The target is a PadR family transcriptional regulator from the Terrabacteria group, and the sequence may be just one domain of it.

Target: MYVDILILAELTSQPYHGYELKRRVERILGGTVTINANQLYPTLRRFEEMGAVSREVERQLGKPDRHIYSITDRGLEVLQDLLQDFPPEIARSDAEFGSRVAYFHLLEPRARLAILTTREQALRHHLQHLEQSQKLVSENNASQLFYVAHFLSFQQQQLQHELAWLSSLIKEVETR
Starting binder (minibinder, 76 residues): MTREKEKEVKEIVREYLKENGLDPSAKVYAYLNPEKGVVWIRISSNIFFAVSSNYDRDELYKELRKVLAKYYLRRR

Computed backbone of the complex, before any changes:
Amino acid sequence: MYVDILILAELTSQPYHGYELKRRVERILGGTVTINANQLYPTLRRFEEMGAVSREVERQLGKPDRHIYSITDRGLEVLQDLLQDFPPEIARSDAEFGSRVAYFHLLEPRARLAILTTREQALRHHLQHLEQSQKLVSENNASQLFYVAHFLSFQQQQLQHELAWLSSLIKEVETR
Amino acid sequence: MTREKEKEVKEIVREYLKENGLDPSAKVYAYLNPEKGVVWIRISSNIFFAVSSNYDRDELYKELRKVLAKYYLRRR
């Protein structure tokens, strides 16, 4: 879903050629997403068939023609559906979460809060499971588990930091 | 017309999920394109397929059985 979101959402600002769209999509989440032509163009074709994207031909002198892609009113609807659809089974995915946060300006506050609280619940469950693992490692008291314990401590700190950030962002959304 | 047909497709899909003991809480989306004569259907995050907008219930059920069998076999 996040690739579909990134493609449609970038087209909300202006029309783009396919190669421009690829570069923009790959930059949105700090370079953590890659998309190749074998993924991009079939996705654009599907959006065209859905009526979510329109395509125009641009001639180039001495080169193959280029296609310009524009989002339609149907495409805005599809984008809204994708942004708001954040179920627990994808709530731990950084790409699915980040792709939605990046476009919160397209969502109503209620939808933003639903996404944030779903992520928060998923991370609290993960933290609980991680803390159980830390207890088992601590009770074993085996020297070979030193680096596992170190890594679990790092992961705990990451989760606690993100949960604190989520609490702050929830308050920000509630006041805007 | 468009919204009515999209609603009809979603209801048929939800009925199929219920009758076959599949996730009744799954979100279902339908996007009719009258110009192309297709309805694109999304079930949850990763089940996405098209049918002719002139489908009947039996044709949609056949397509659902095919798509969902492939999907649920992979999840085992």

Every structure and every binding effect described here was computed; nothing was measured in the lab.

The first variant carried Y31->R and N33->L, both on binder strand 1. With the pair present, the binder's predicted hold on the target loosened greatly. In the template, Y31 lay against the target's M50, R74 and V78 and hydrogen-bonded to D81, while the N33 side chain hydrogen-bonded to the backbone of E49 and touched M50. The model couldn't place the variant with confidence, so there are no new contacts to read. My inference is that R31 brought a positive charge close to the target's R74, and L33 could no longer make a side-chain hydrogen bond. The two can't be separated.

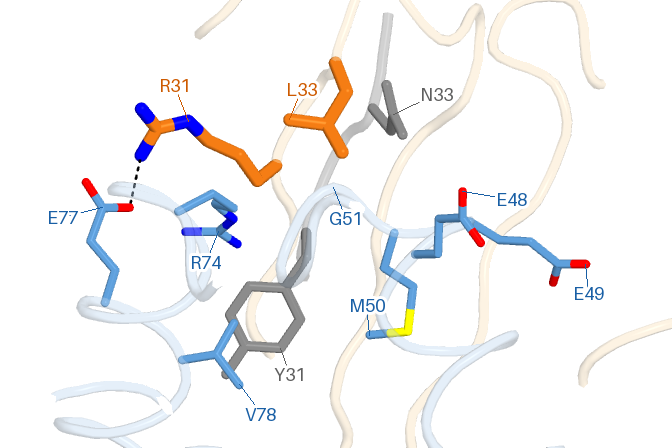
Close-up of Y31->R and N33->L, old side chains gray, new ones orange, and target residues including E49, M50, R74 and V78 in blue. Throughout, dashed lines are the polar contacts of just the one model drawn; some don't hold up in repeat predictions, and the text doesn't count them.

Variant K27->N plus R42->E, in a loop and on strand 2: predicted affinity decreased sharply relative to the template. K27 had only grazed the target's Q84 and D85. R42 did more, with a salt bridge to D85 and contact with L82. The variant had no reliable predicted placement. A likely reason is charge, since glutamate at 42 swaps an attraction to D85 for a repulsion, though K27->N came along too.

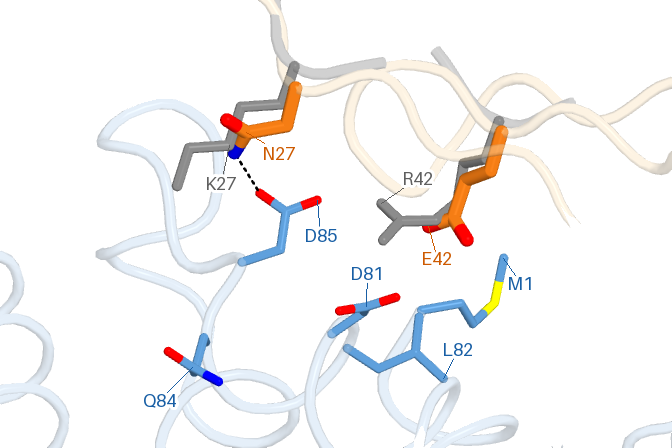
Close-up of R42->E and K27->N, with target residues M1, D81, L82, Q84 and D85.

Consider K27->P with I47->D, both in loops. Relative to the template, the predicted affinity was raised, so this pair was carried forward. P27 still made slight contact with D85 but no longer with Q84, and residue 47 had no steady target contact before or after. Elsewhere, the binder's F48 gained contact with the target's L82, E6 was no longer close to the like-charged E77, and S45 lost its contact with M1. Relief of the E6/E77 repulsion may have helped, but the contacts don't show which mutation mattered.

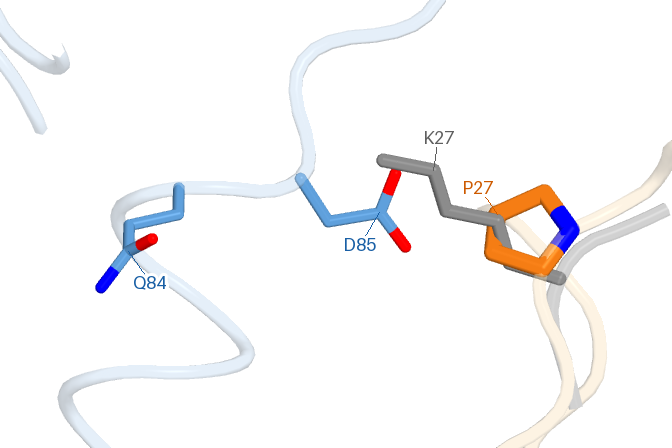
Close-up of K27->P, with target residues Q84 and D85.

K18->R sat on helix 1 of the new template. As a result of this mutation, predicted affinity held about level. Neither K18 nor R18 had a steady contact with the target, and both side chains are positively charged, so a flat result is what you'd expect from a like-for-like swap away from the interface.

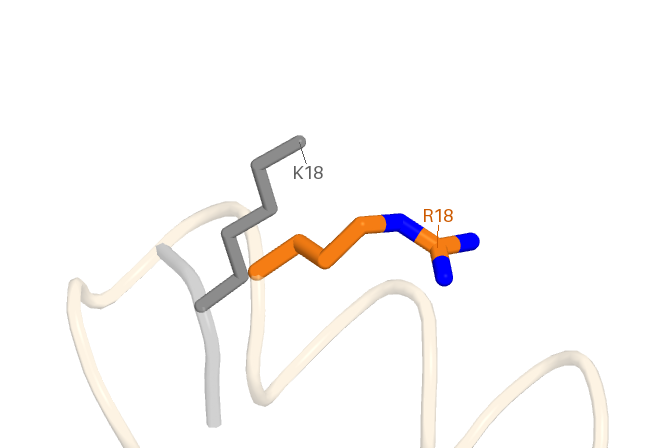
Close-up of K18->R, with no target residue close enough to be drawn.

The next variant combined Y29->F on strand 1 with S44->F in a loop. In it, the predicted interaction with the target was preserved at about the template's level. Y29 had rested against D81 and D85 and hydrogen-bonded to D85. F29 kept both contacts and lost the hydrogen bond. S44's light touches on M1, D85 and P87 disappeared, while S45 picked up a hydrogen bond to D85 and E6 came back near E77. Perhaps the S45 bond made up for the lost one, or perhaps the ring at 29 counts for more than its hydroxyl.

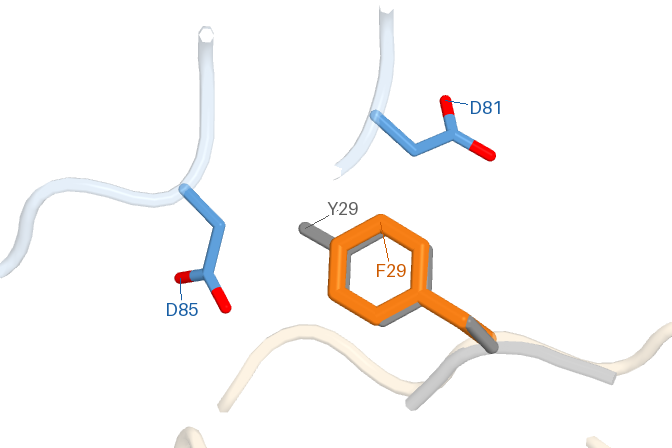
Close-up of Y29->F, with target residues D81 and D85.

Y29->M was then tried alone. With methionine there, the binder's predicted hold on the target loosened. M29 still touched D81 and D85 and even added L82, but the hydrogen bond to D85 was gone. N33 also lost its contact with M50, while R42 gained one with M1. Phenylalanine, which also lacks the hydroxyl, had held level in the previous variant, so the missing aromatic ring is the more likely problem. That comparison isn't perfectly clean, because S44->F was present there.

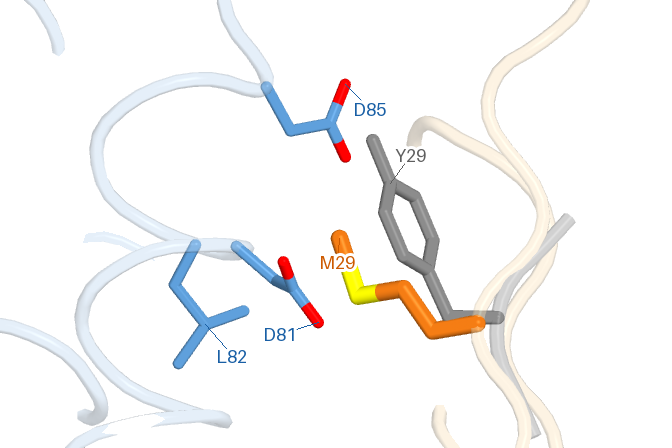
Close-up of Y29->M, with target residues D81, L82 and D85.

Variant Y29->N plus K36->L, on strand 1 and in a loop: predicted affinity decreased relative to the template. N29 kept contact with D81 but lost both the contact and the hydrogen bond to D85. L36 still lay against E49 as K36 had, though without a positive charge to offer that acidic residue. S44 and S45 each gained a hydrogen bond to D85, S45 through its backbone, and N33 lost M50. Asparagine is small and has no ring, which probably hurt at 29, but K36->L may have contributed.

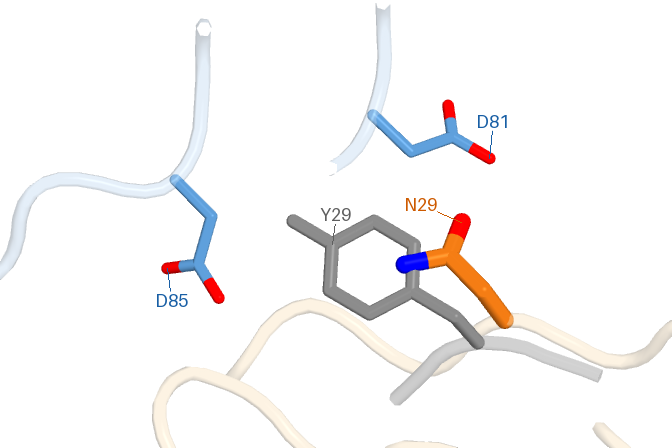
Close-up of Y29->N, with target residues D81 and D85.

Consider Y29->F together with F48->Y, the second in a loop. Relative to the template, the predicted affinity was lowered. F29 behaved as before, keeping D81 and D85 without the hydrogen bond. F48 had been in contact with R46, M50 and L82; Y48 kept the first two, lost L82 and gained a hydrogen bond to D4. N46 also hydrogen-bonded to the backbone of M1. So extra hydrogen bonds didn't guarantee a better prediction. One reading is that the added hydroxyl suited the greasy side of this pocket poorly, but the pair was never split.

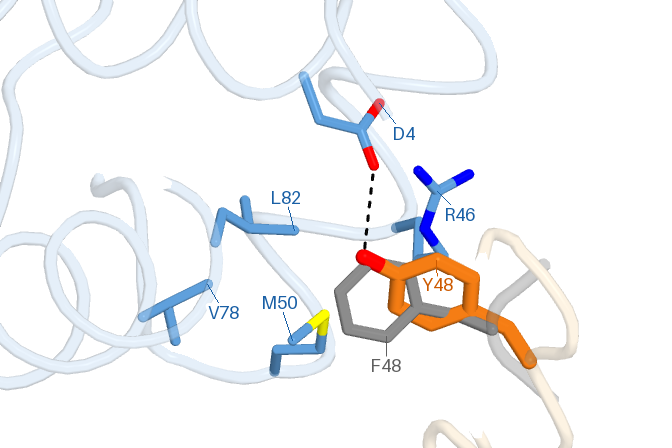
Close-up of F48->Y, with target residues D4, R46, M50, V78 and L82.

L32->W was a single mutation on strand 1. As a result, predicted affinity held about the same. L32 reached the target's R74 through a backbone hydrogen bond, and W32 made the same one. Since the side chain isn't what makes that bond, it makes sense that a much larger one could be swapped in with little effect.

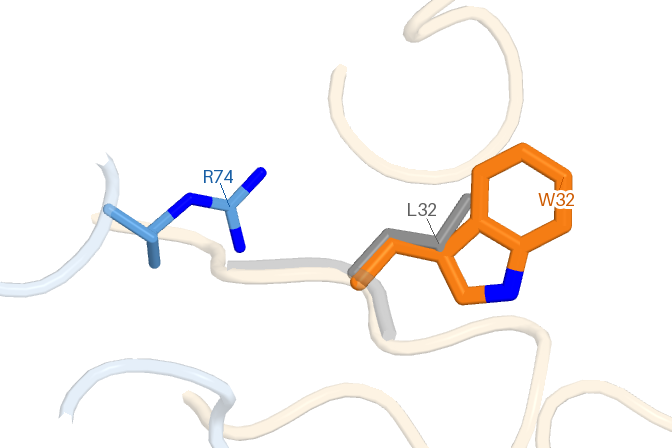
Close-up of L32->W, with target residue R74.

Another variant joined R42->F on strand 2 with F48->I in the loop. In it, the predicted interaction with the target was greatly weakened. The template's R42 had its salt bridge to D85 and contact with L82, and F48 covered R46, M50 and L82. No trustworthy placement came out for the variant, so the new contacts are unknown. Phenylalanine can't form a salt bridge with D85, and isoleucine is smaller than phenylalanine and not aromatic. Either loss could matter, and the pair doesn't say which did.

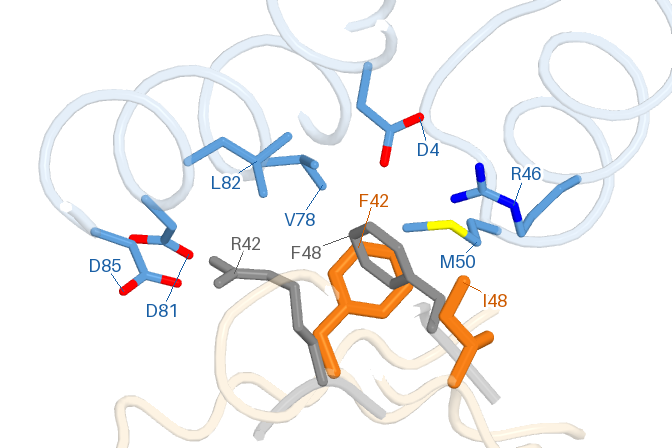
Close-up of F48->I and R42->F, with target residues including R46, M50, L82 and D85.

P27->F was paired with R42->E. With both in place, the binder's predicted hold on the target loosened by a large margin. P27 made only slight contact with D85, whereas R42 held its salt bridge to the same residue. The model again gave no dependable pose. The charge reversal at 42 is the simplest suspect, since it would set glutamate against D85, but the bulky F27 can't be cleared.

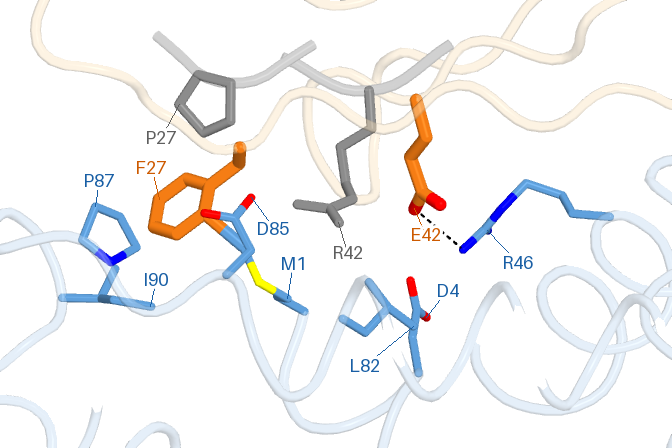
Close-up of R42->E and P27->F, with target residues including M1, L82, D85 and I90.

Variant N46->G, a lone loop mutation: predicted affinity increased relative to the template, and G46 was carried forward. N46 had no steady contact with the target, and G46 came only lightly against M1. That small change doesn't really explain the gain. Glycine does remove a polar side chain and allow the loop more freedom, which may have helped, but that is a guess.

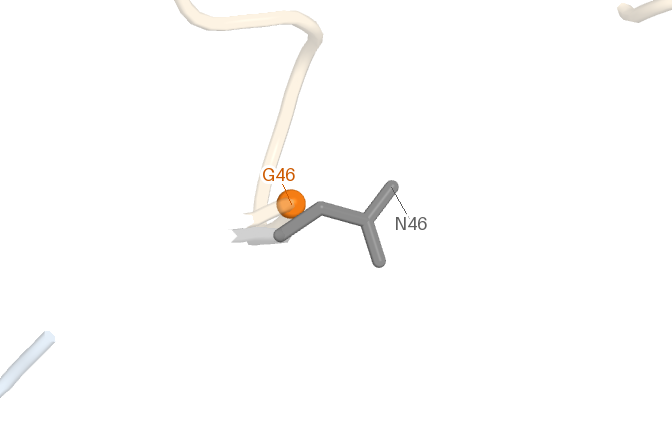
Close-up of N46->G, with no target residue close enough to be drawn.

Consider T2->V on helix 1 with A50->S on strand 3. Relative to the template, the predicted affinity was raised, and both mutations were kept. Residue 2 brushed R74 before and after, and residue 50 had no steady target contact either way. The contacts don't account for this improvement, and nothing shows which of the two was responsible.

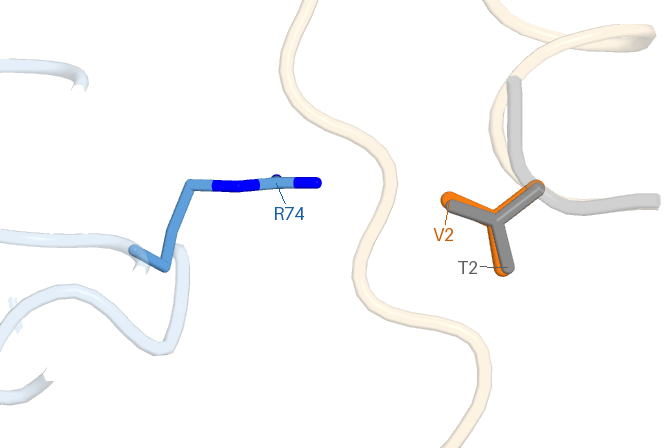
Close-up of T2->V, with target residue R74.

Y29->R and W40->M changed two aromatic residues, on strands 1 and 2. As a result, predicted affinity decreased. R29 formed salt bridges with D81 and D85 but lost its contact with the body of D85, which P27 now touched instead. W40 had rested on R46, E49 and M50 and hydrogen-bonded to E49; M40 kept only R46 and M50. Even with well-matched charges at 29, then, the variant fell short. Losing two rings and the E49 bond is a plausible reason, with the shares unknown.

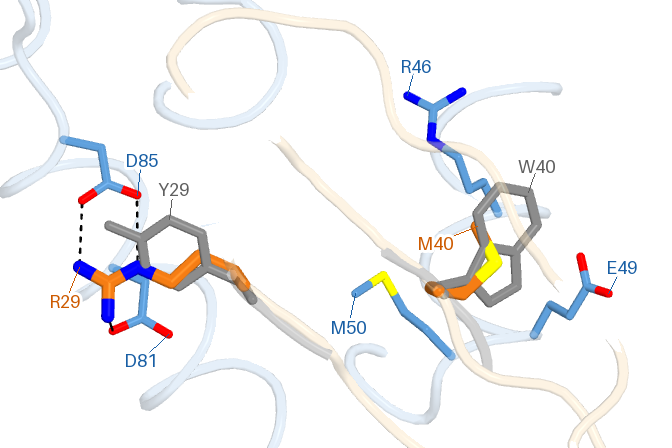
Close-up of W40->M and Y29->R, with target residues R46, E49, M50, D81 and D85.

M1->S, at the binder's first residue, came with I41->V on strand 2. In this variant, the predicted interaction with the target was preserved at about the same level. Neither position had a steady target contact before or after. F48 did lose its contact with L82, which suggests that this one contact isn't decisive by itself.

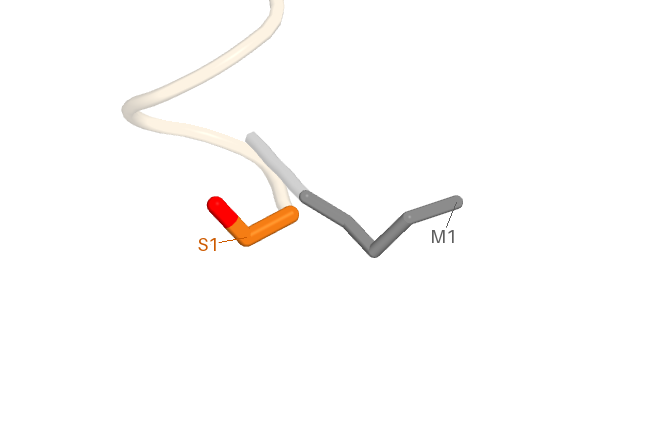
Close-up of M1->S, with no target residue close enough to be drawn.

P27->L was combined with F48->K. With the two present, the binder's predicted hold on the target loosened drastically. F48 had been against R46, M50 and L82, and P27 lightly against D85. No confident placement was found. Lysine would put a positive charge near the target's R46 and give up the ring, a likely source of trouble, though P27->L wasn't tested apart from it.

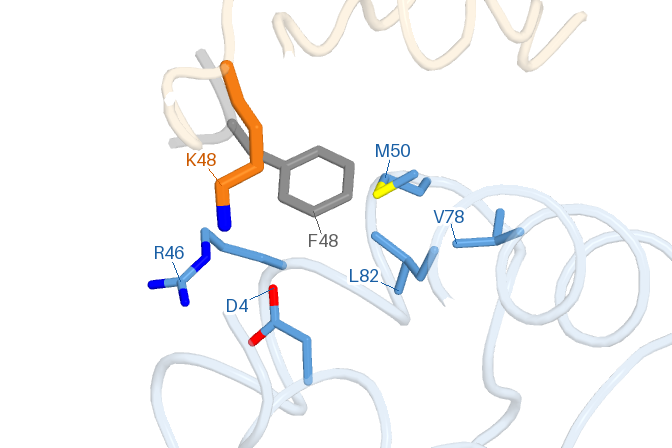
Close-up of F48->K, with target residues D4, R46, M50, V78 and L82.

Variant L32->N plus R42->E, on strands 1 and 2: predicted affinity decreased steeply relative to the template. This time the contacts could be read. E42 sat near the like-charged D85, with the salt bridge and the L82 contact gone. N32 only skimmed R74, without the backbone hydrogen bond. Y29 also lost its bond to D85, Y31 its contact with R74, and N33 its contact with M50. Repulsion at D85 fits the damage, but L32->N may have added to it.

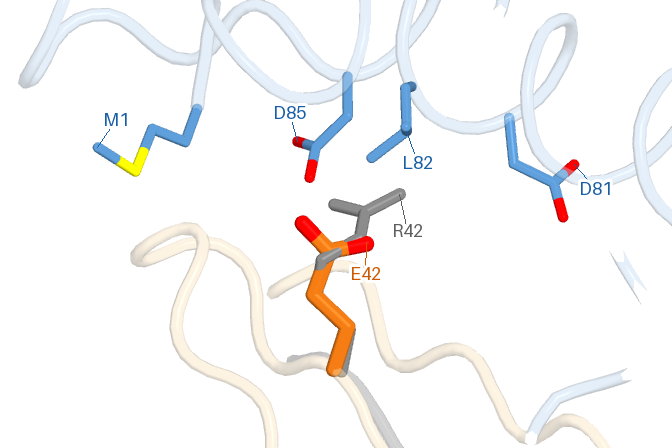
Close-up of R42->E, with target residues M1, D81, L82 and D85.

The best design overall was therefore the template with T2->V, K27->P, N46->G, I47->D and A50->S, predicted to bind far better than the starting binder.

Final binder: MVREKEKEVKEIVREYLKENGLDPSAPVYAYLNPEKGVVWIRISSGDFFSVSSNYDRDELYKELRKVLAKYYLRRR

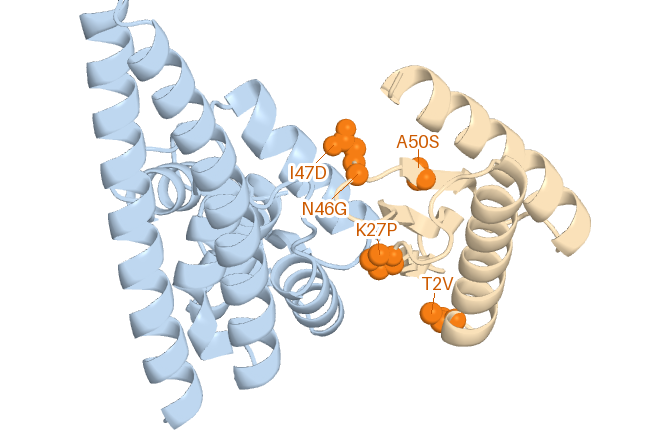
The whole final complex, target pale blue and binder pale orange, with the side chains that differ from the start as orange spheres.

So what do the predictions favor against this target? At 42, keep a positive charge facing D85: every variant without R42 did much worse, although each had a second mutation. At 29, keep an aromatic ring against D81 and D85. Phenylalanine was tolerated in one pair, while methionine alone did worse, as did the pairs with asparagine or arginine. At 48, phenylalanine against R46 and M50 looks best; tyrosine, isoleucine and lysine all appeared in losing pairs. Y31, N33 and W40 probably deserve protection too, for their contacts around M50 and their hydrogen bonds to D81 and E49, but each was changed only alongside another residue. R3 and E6, with salt bridges to E77 and R74, were never tested.

At 32 the backbone makes the bond, so the side chain has some latitude: tryptophan was fine, and asparagine is unresolved. The predicted gains came from residues with little or no target contact, at 2, 27, 46, 47 and 50, and only N46->G was shown to help by itself. Above all, avoid placing negative charge by D85 or positive charge by R46 and R74, and don't give up a ring for a hydrogen bond or a salt bridge alone.